Q: What surface of the target does the binder cover?

A: The target is a transcriptional regulator, possibly just one domain of it, and the site spans several helices and adjoining loops, mixing nonpolar, polar and charged side chains. Every structure and outcome here is a computed prediction rather than a measurement.

Q: The target sequence is: MSNAAQNPLRLHPAPESATVELLYRIFGDVLIPLEKVREQYFRNLNEQSFVTEINSGRIQLPITTLDTSRKALKYAHIRHVASLIDIRAYKADEDMQRQQDGQRQTAPTPLTTVTTNQRQP

The starting design, a helical minibinder of 71 residues, is: SDIRLEIFAEYRARMRERLEAASLDDALKVKQEVMKEFEEALKSRGIDPKEETDLFMALIADFVRRYRALQ

In silico complex, binder last:
Amino acid sequence: MSNAAQNPLRLHPAPESATVELLYRIFGDVLIPLEKVREQYFRNLNEQSFVTEINSGRIQLPITTLDTSRKALKYAHIRHVASLIDIRAYKADEDMQRQQDGQRQTAPTPLTTVTTNQRQP
Amino acid sequence: SDIRLEIFAEYRARMRERLEAASLDDALKVKQEVMKEFEEALKSRGIDPKEETDLFMALIADFVRRYRALQ
Repeated sequence: MSNAAQNPLRLHPAPESATVELLYRIFGDVLIPLEKVREQYFRNLNEQSFVTEINSGRIQLPITTLDTSRKALKYAHIRHVASLIDIRAYKADEDMQRQQDGQRQTAPTPLTTVTTNQRQP
Repeated sequence: SDIRLEIFAEYRARMRERLEAASLDDALKVKQEVMKEFEEALKSRGIDPKEETDLFMALIADFVRRYRALQ
């Protein structure tokens, strides 16, 4: 169902526990400094571009702060990072499947297709 | 558009190959090295890595699956 007039809820789907456990082995904390997330998973973006993508919603990664200071360090909660990874993995699997299907779709129509049509009204 | 997916497939294969050859302790280093090489490969073909976040996340997802399998 794609009724995407309004972009999605702020809540992430529940991530796989195995992804959360692996991230905890990598980062050692439930709250991961935002720059560490960038270094590990978004090296294609510099610091400014990464924050811009998060603020715009193109990267759906909620930001957590531990106080209300304007200079408060920014973190991502491990479950939000895990959910983002799981969602993007699923999308990548679908895109690979479509590329394989698209390559087969370009074949010309052979004459045997006409014979198949005789079996249906 | 397909050249990006071809480069991605190549570097996904490199990730797998090098993870199989590496110790568990070195797996995170391998991930970082392959991701850097993928970034440079995109640049060498005139592709701006900043526009390819989906492919970087796909490479990370493949790493996560394989890292879990090393356990």

With that as the reference, meaning the best design so far, what does P49->A + I60->L do?

A: Both binder positions lie in helix 3, with unknown contacts because the starting design cannot be placed reliably on the target. The pair ranks lower and is dropped. Its placement is uncertain too, so contacts offer no explanation.

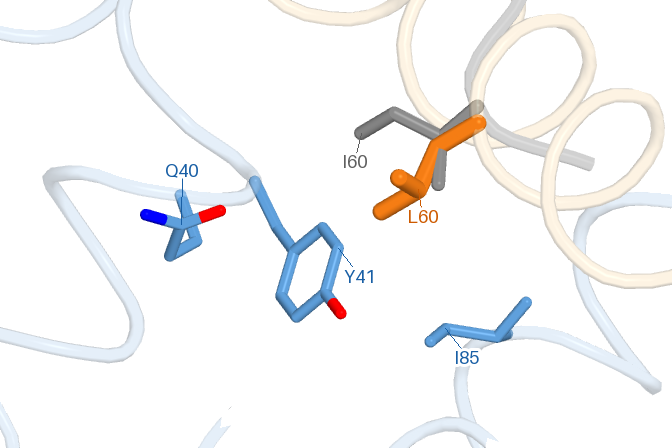
I60->L near target Q40, Y41 and I85, with the old side chain gray, the new one orange and target residues blue. In every panel, a dashed line is a polar contact in that particular model; some don't hold up in repeat predictions, and the text doesn't count them.

Q: What about L5->I?

A: L5, in binder helix 1, likewise has no assignable partner. The mutation is predicted to be harmless but no help, and the reference stays. The binder still lacks a dependable position.

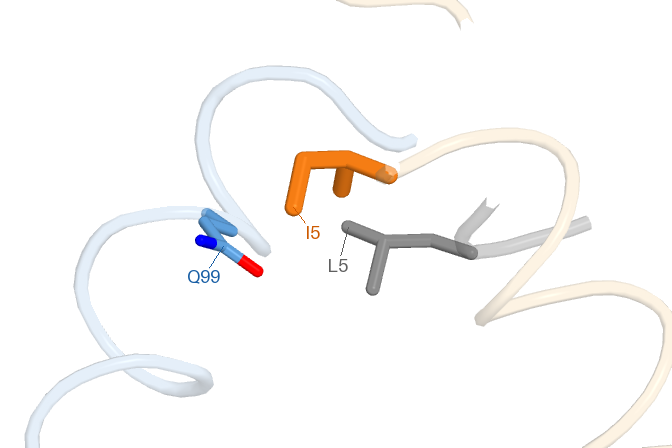
L5->I beside target Q99.

Q: And the same swap in helix 2, L28->I?

A: The contacts of L28 are also unknown. This variant ranks higher and becomes the reference. The binder now takes a defined position, with I28 against target I26. Isoleucine branches closer to the backbone than leucine, which may fit that nonpolar neighbor better.

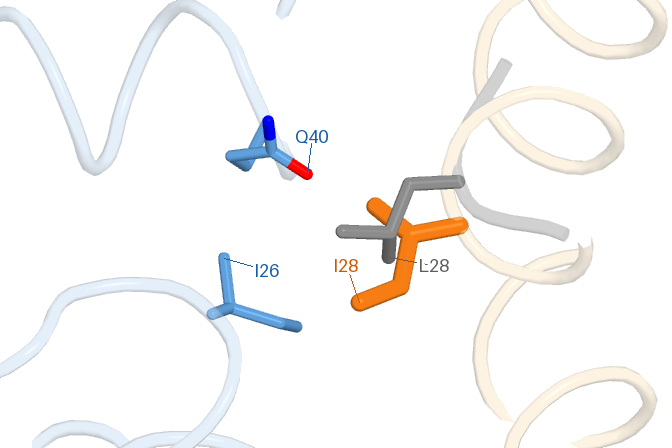
L28->I with target I26 and Q40.

Q: What happens with M35->L + I60->R?

A: Binder M35 in helix 2 and I60 in helix 3 both rest against target Y41. Predicted affinity is far lower, and the pair is discarded. No reliable arrangement remains. Burying a charged arginine is a plausible cause, though losing the flexible methionine could also matter.

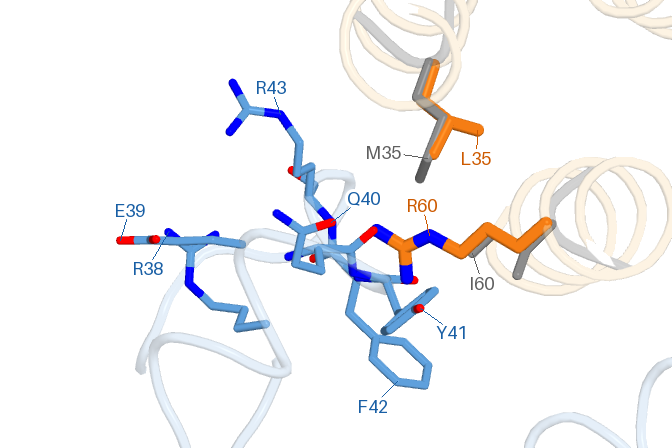
M35->L + I60->R overlaid on the earlier pose, with target R38 through R43.

Q: How does P49->R fare?

A: Binder P49 lies against target N44 and hydrogen bonds to it through the backbone. The predicted effect is strongly negative, so proline stays. The variant has no trustworthy placement, perhaps because proline's rigid ring shapes the start of helix 3 for meeting that loop.

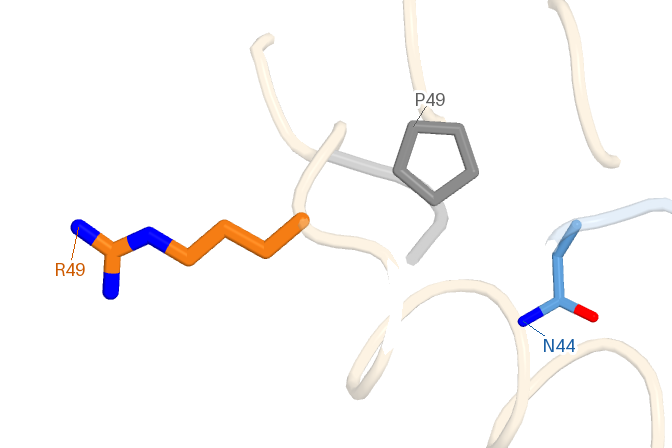
P49->R overlaid on the earlier pose, beside target N44.

Q: What of R12->E + I28->V?

A: Binder R12, in helix 1, only grazes target M96, while I28 meets target I26. The pair is inferior by the score and is not kept. Docking becomes uncertain. Valine may be too short to reach I26, but the charge reversal cannot be excluded.

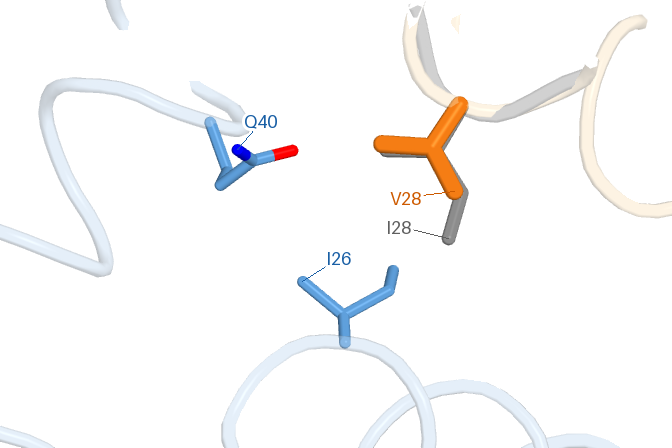
I28->V superimposed on the earlier pose, with target I26 and Q40.

Q: What does I60->V + V64->F do?

A: In binder helix 3, I60 touches target Y41 and V64 touches target L22. The variant ranks far higher and becomes the reference. F64 reaches target T19, L22, L23, I26, Y41 and I85, V60 meets Y41 and I85, and binder L24 gains contact with L22. The ring probably fills a hydrophobic pocket that valine leaves mostly empty, although neither mutation is tested alone.

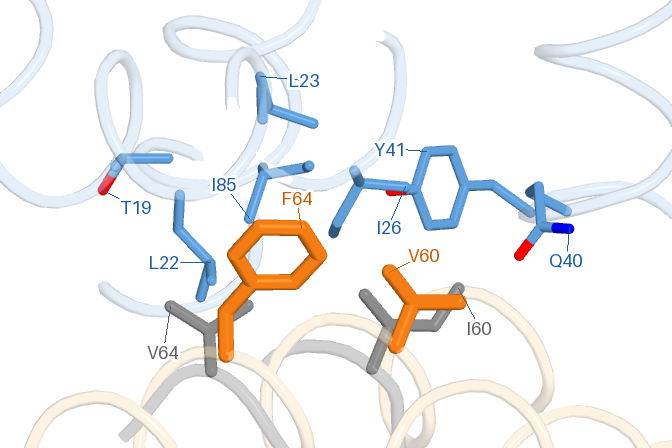
I60->V + V64->F among target T19, L22, L23, I26, Y41 and I85.

Q: And L5->Y + E39->M?

A: Binder L5 has no consistent partner, and E39 in helix 2 forms a salt bridge with target R43. The pair is predicted to be helpful, and both are carried forward. Y5 lies against target M96 and Q99, M39 only brushes R43 and N44, and binder D54 gains packing against target K91. Added packing might outweigh the lost bridge, but this trial cannot separate the mutations.

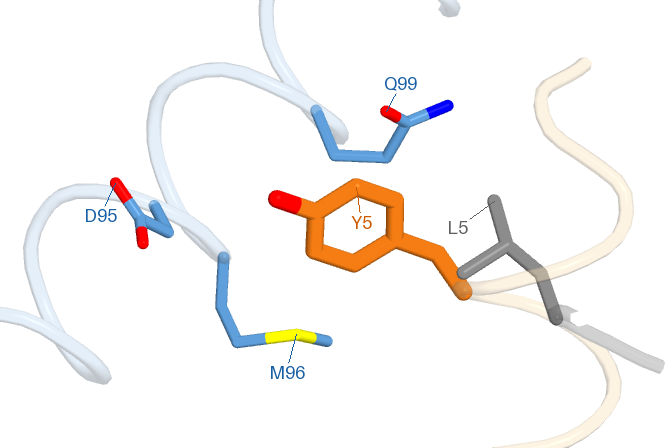
L5->Y with target D95, M96 and Q99.

Q: What follows from K31->A?

A: From binder helix 2, K31 hydrogen bonds to both the backbone and side chain of target Q40. Predicted affinity is much lower, so lysine stays. The binder loses its defined position, suggesting that these bonds, which alanine's methyl group cannot make, help anchor it.

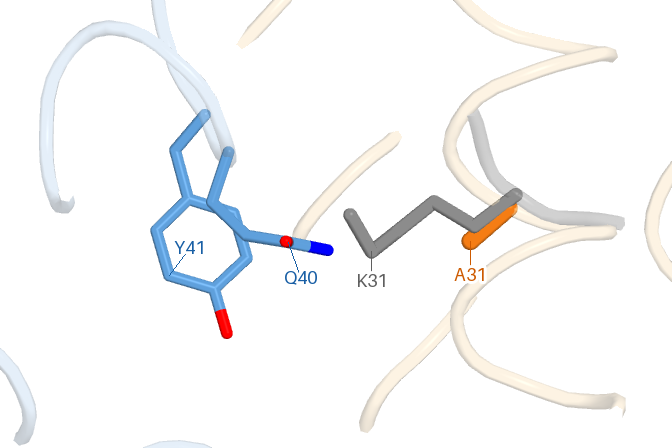
K31->A beside target Q40 and Y41.

Q: How about F56->H + R68->Y?

A: In binder helix 3, F56 rests on target N44, while R68 touches A18 and forms a salt bridge with E16. The pair ranks lower and is set aside. H56 hydrogen bonds to the backbone of target Y41 and contacts F42, R43 and N44, while Y68 keeps only A18. Binder M39 and M57 gain contacts, but L24 loses target R25 and I26, and M35 loses Y41. The missing salt bridge or the shifted packing could be responsible.

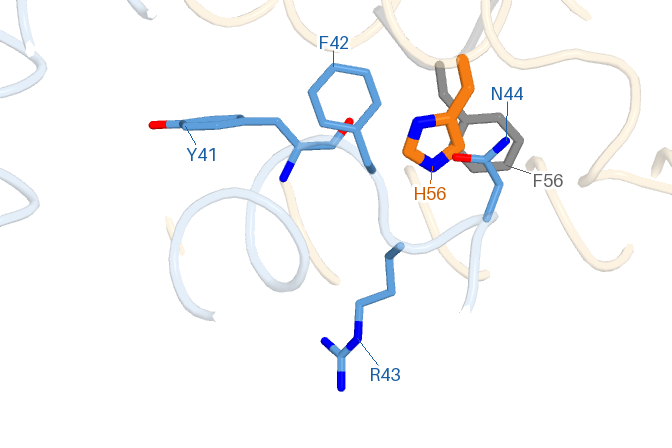
F56->H with target Y41, F42, R43 and N44.

Q: What does Q32->N + A58->S do?

A: Binder Q32, in helix 2, hydrogen bonds to the backbone of target E39 and leans on Q40. A58, in helix 3, just skims target A92. The pair is predicted to be very harmful and is rejected. N32 loses the bond and merely grazes Q40 and R43, while S58 still skims A92. Asparagine may be too short to bridge the gap.

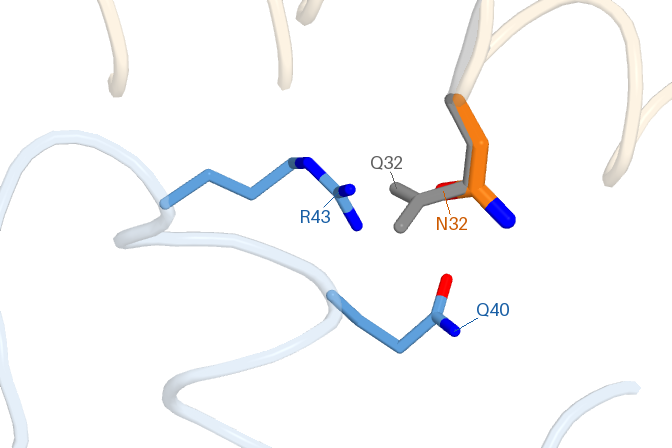
Q32->N near target Q40 and R43, with the old binder overlaid on the new pose.

Q: And A58->S alone?

A: Again the alanine starts with only a glancing contact to target A92. This variant ranks about level, leaving the reference unchanged. S58 hydrogen bonds to target R88, and other contacts form around R88 and I59 while some with K91, M96 and Q99 disappear, perhaps cancelling out. This points to Q32->N as the main problem in the previous trial.

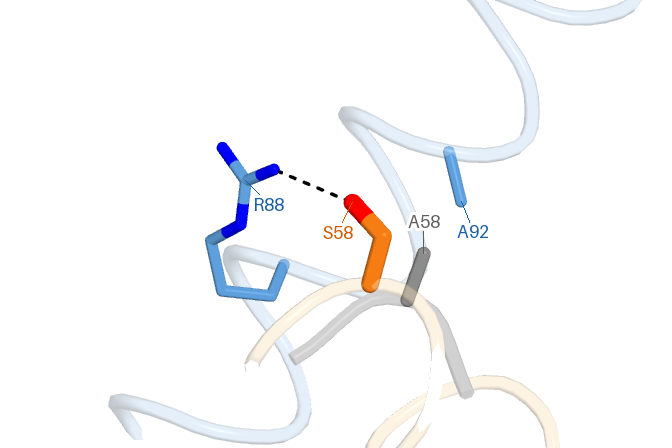
A58->S with target R88 and A92.

Q: What about L19->M + A58->S?

A: Binder L19, in helix 1, has no lasting target contact, and A58 sits at the edge of target A92. The predicted effect is neutral, and neither is adopted. M19 stays out of the interface. S58 again bonds to R88, but binder D54 loses its salt bridge with K91, possibly an even trade.

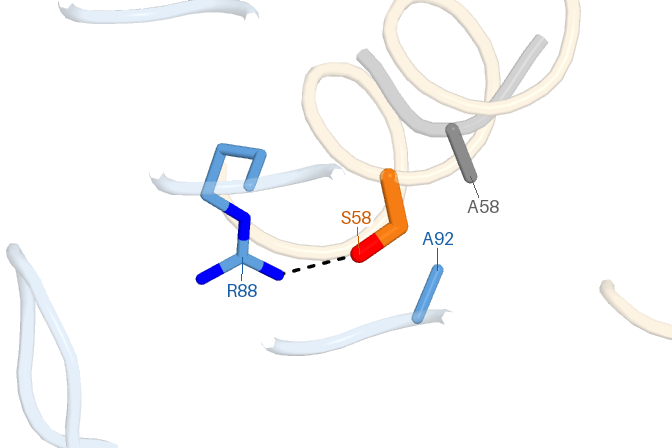
A58->S in the paired variant, beside target R88 and A92.

Q: How does K50->H compare?

A: Binder K50, early in helix 3, contacts target L45. Predicted affinity is essentially unchanged, so lysine remains. Histidine keeps that contact and adds a hydrogen bond to target S49, which may gain little over bonding to water.

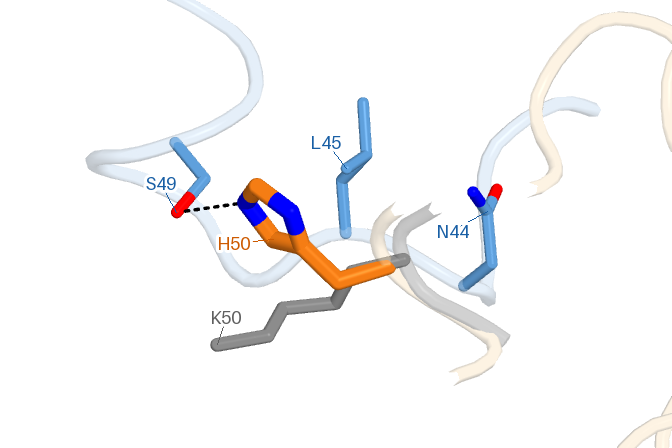
K50->H with target N44, L45 and S49.

Q: And D54->N?

A: In helix 3, binder D54 forms salt bridges with target R88 and K91 but also sits near the negative D95. The variant is equivalent by the score, and the reference holds. N54 retains only a hydrogen bond to R88. Relief from repulsion may offset the lost attraction.

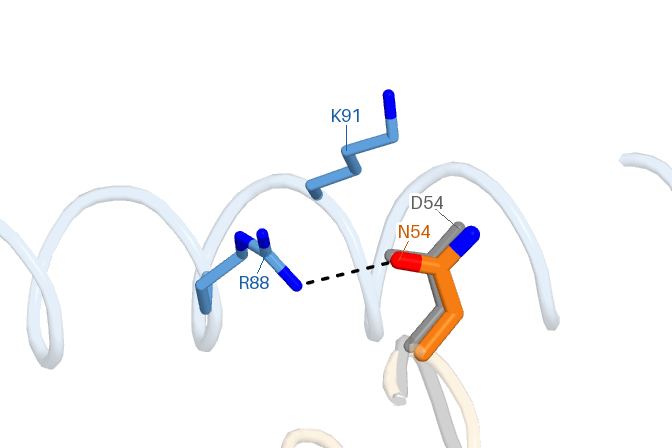
D54->N beside target R88 and K91.

Q: What does the reversion Y5->L show?

A: Binder Y5 lies against target M96 and Q99. Reverting it is predicted to be harmless, though tyrosine stays in the reference. Leucine makes no persistent contact, so the tyrosine's packing appears dispensable. The earlier gain therefore more likely comes from E39->M, for reasons the contacts leave unclear.

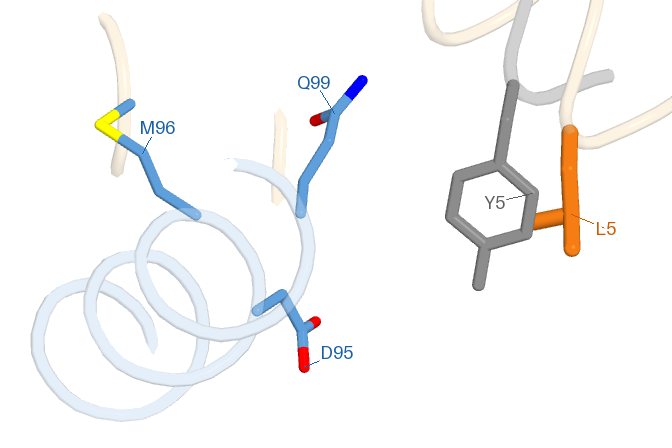
Y5->L with target D95, M96 and Q99.

Q: What happens with E52->M + F64->Y?

A: In binder helix 3, E52 hardly reaches target N44, whereas F64 occupies the pocket around L22, I26 and Y41. The pair ranks far lower and is dropped. No dependable complex emerges. Tyrosine's hydroxyl probably suits that nonpolar pocket poorly, although E52->M may contribute.

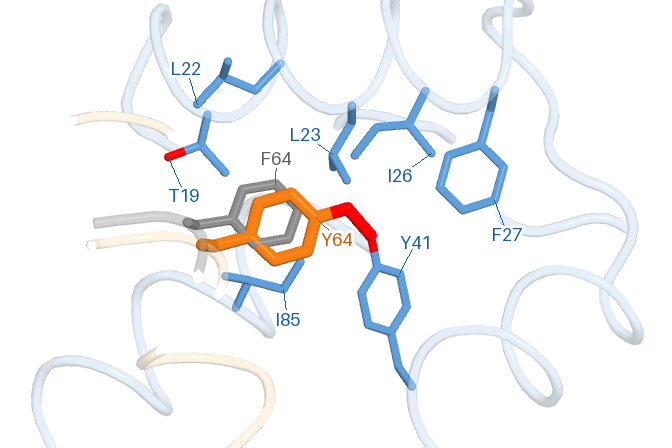
F64->Y among target T19, L22, L23, I26, F27, Y41 and I85.

Q: And A61->D?

A: Binder A61, in helix 3, sits against target A89. The mutation is greatly inferior by the score, so alanine stays. The binder can no longer be placed with confidence, plausibly because a larger, charged group is forced into a snug nonpolar contact.

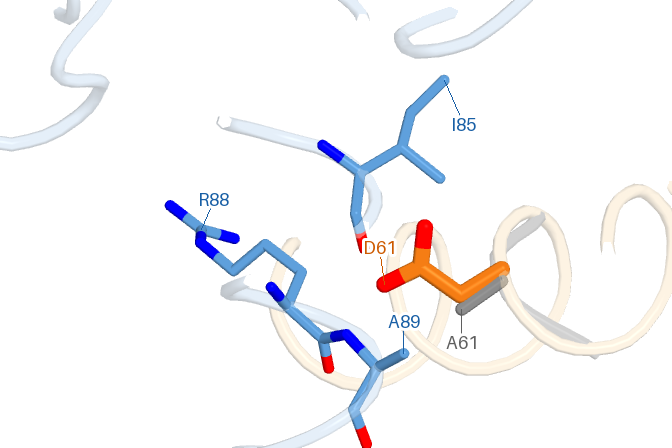
A61->D overlaid on the earlier pose, with target I85, R88 and A89.

Q: Which design is best overall?

A: The one carrying L5->Y + L28->I + E39->M + I60->V + V64->F, which ranks far higher than the start and has a confidently predicted interface.

Its sequence is: SDIRYEIFAEYRARMRERLEAASLDDAIKVKQEVMKEFMEALKSRGIDPKEETDLFMALVADFFRRYRALQ

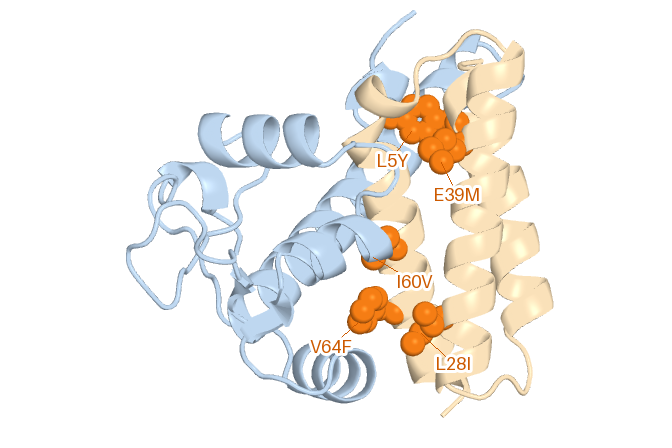
The final complex, with the target pale blue, the binder pale orange and side chains that differ from the start as orange spheres.

Q: What does this target want from a binder?

A: The predictions favor a nonpolar core, with phenylalanine at binder position 64 in the pocket lined by target L22, L23, I26, Y41 and I85, and valine beside it at 60. They also favor isoleucine at 28 against target I26 and a small alanine at 61 against A89. Binder L24, M35 and M57 extend this packing.

Around the core, they favor long polar side chains at binder K31 and Q32, reaching target Q40 and the E39 backbone, and proline at 49 beside N44. The salt bridge from binder R68 to target E16 may also be worth keeping. Binder positions 5, 19, 50, 54 and 58 tolerate the alternatives tried, and extra hydrogen bonds there bring no predicted gain.

The predictions argue against shortening 31 or 32, arginine at 49 and aspartate at 61. Less certainly, since these come in pairs, they also disfavor valine at 28, arginine at 60 and a hydroxyl on the ring at 64.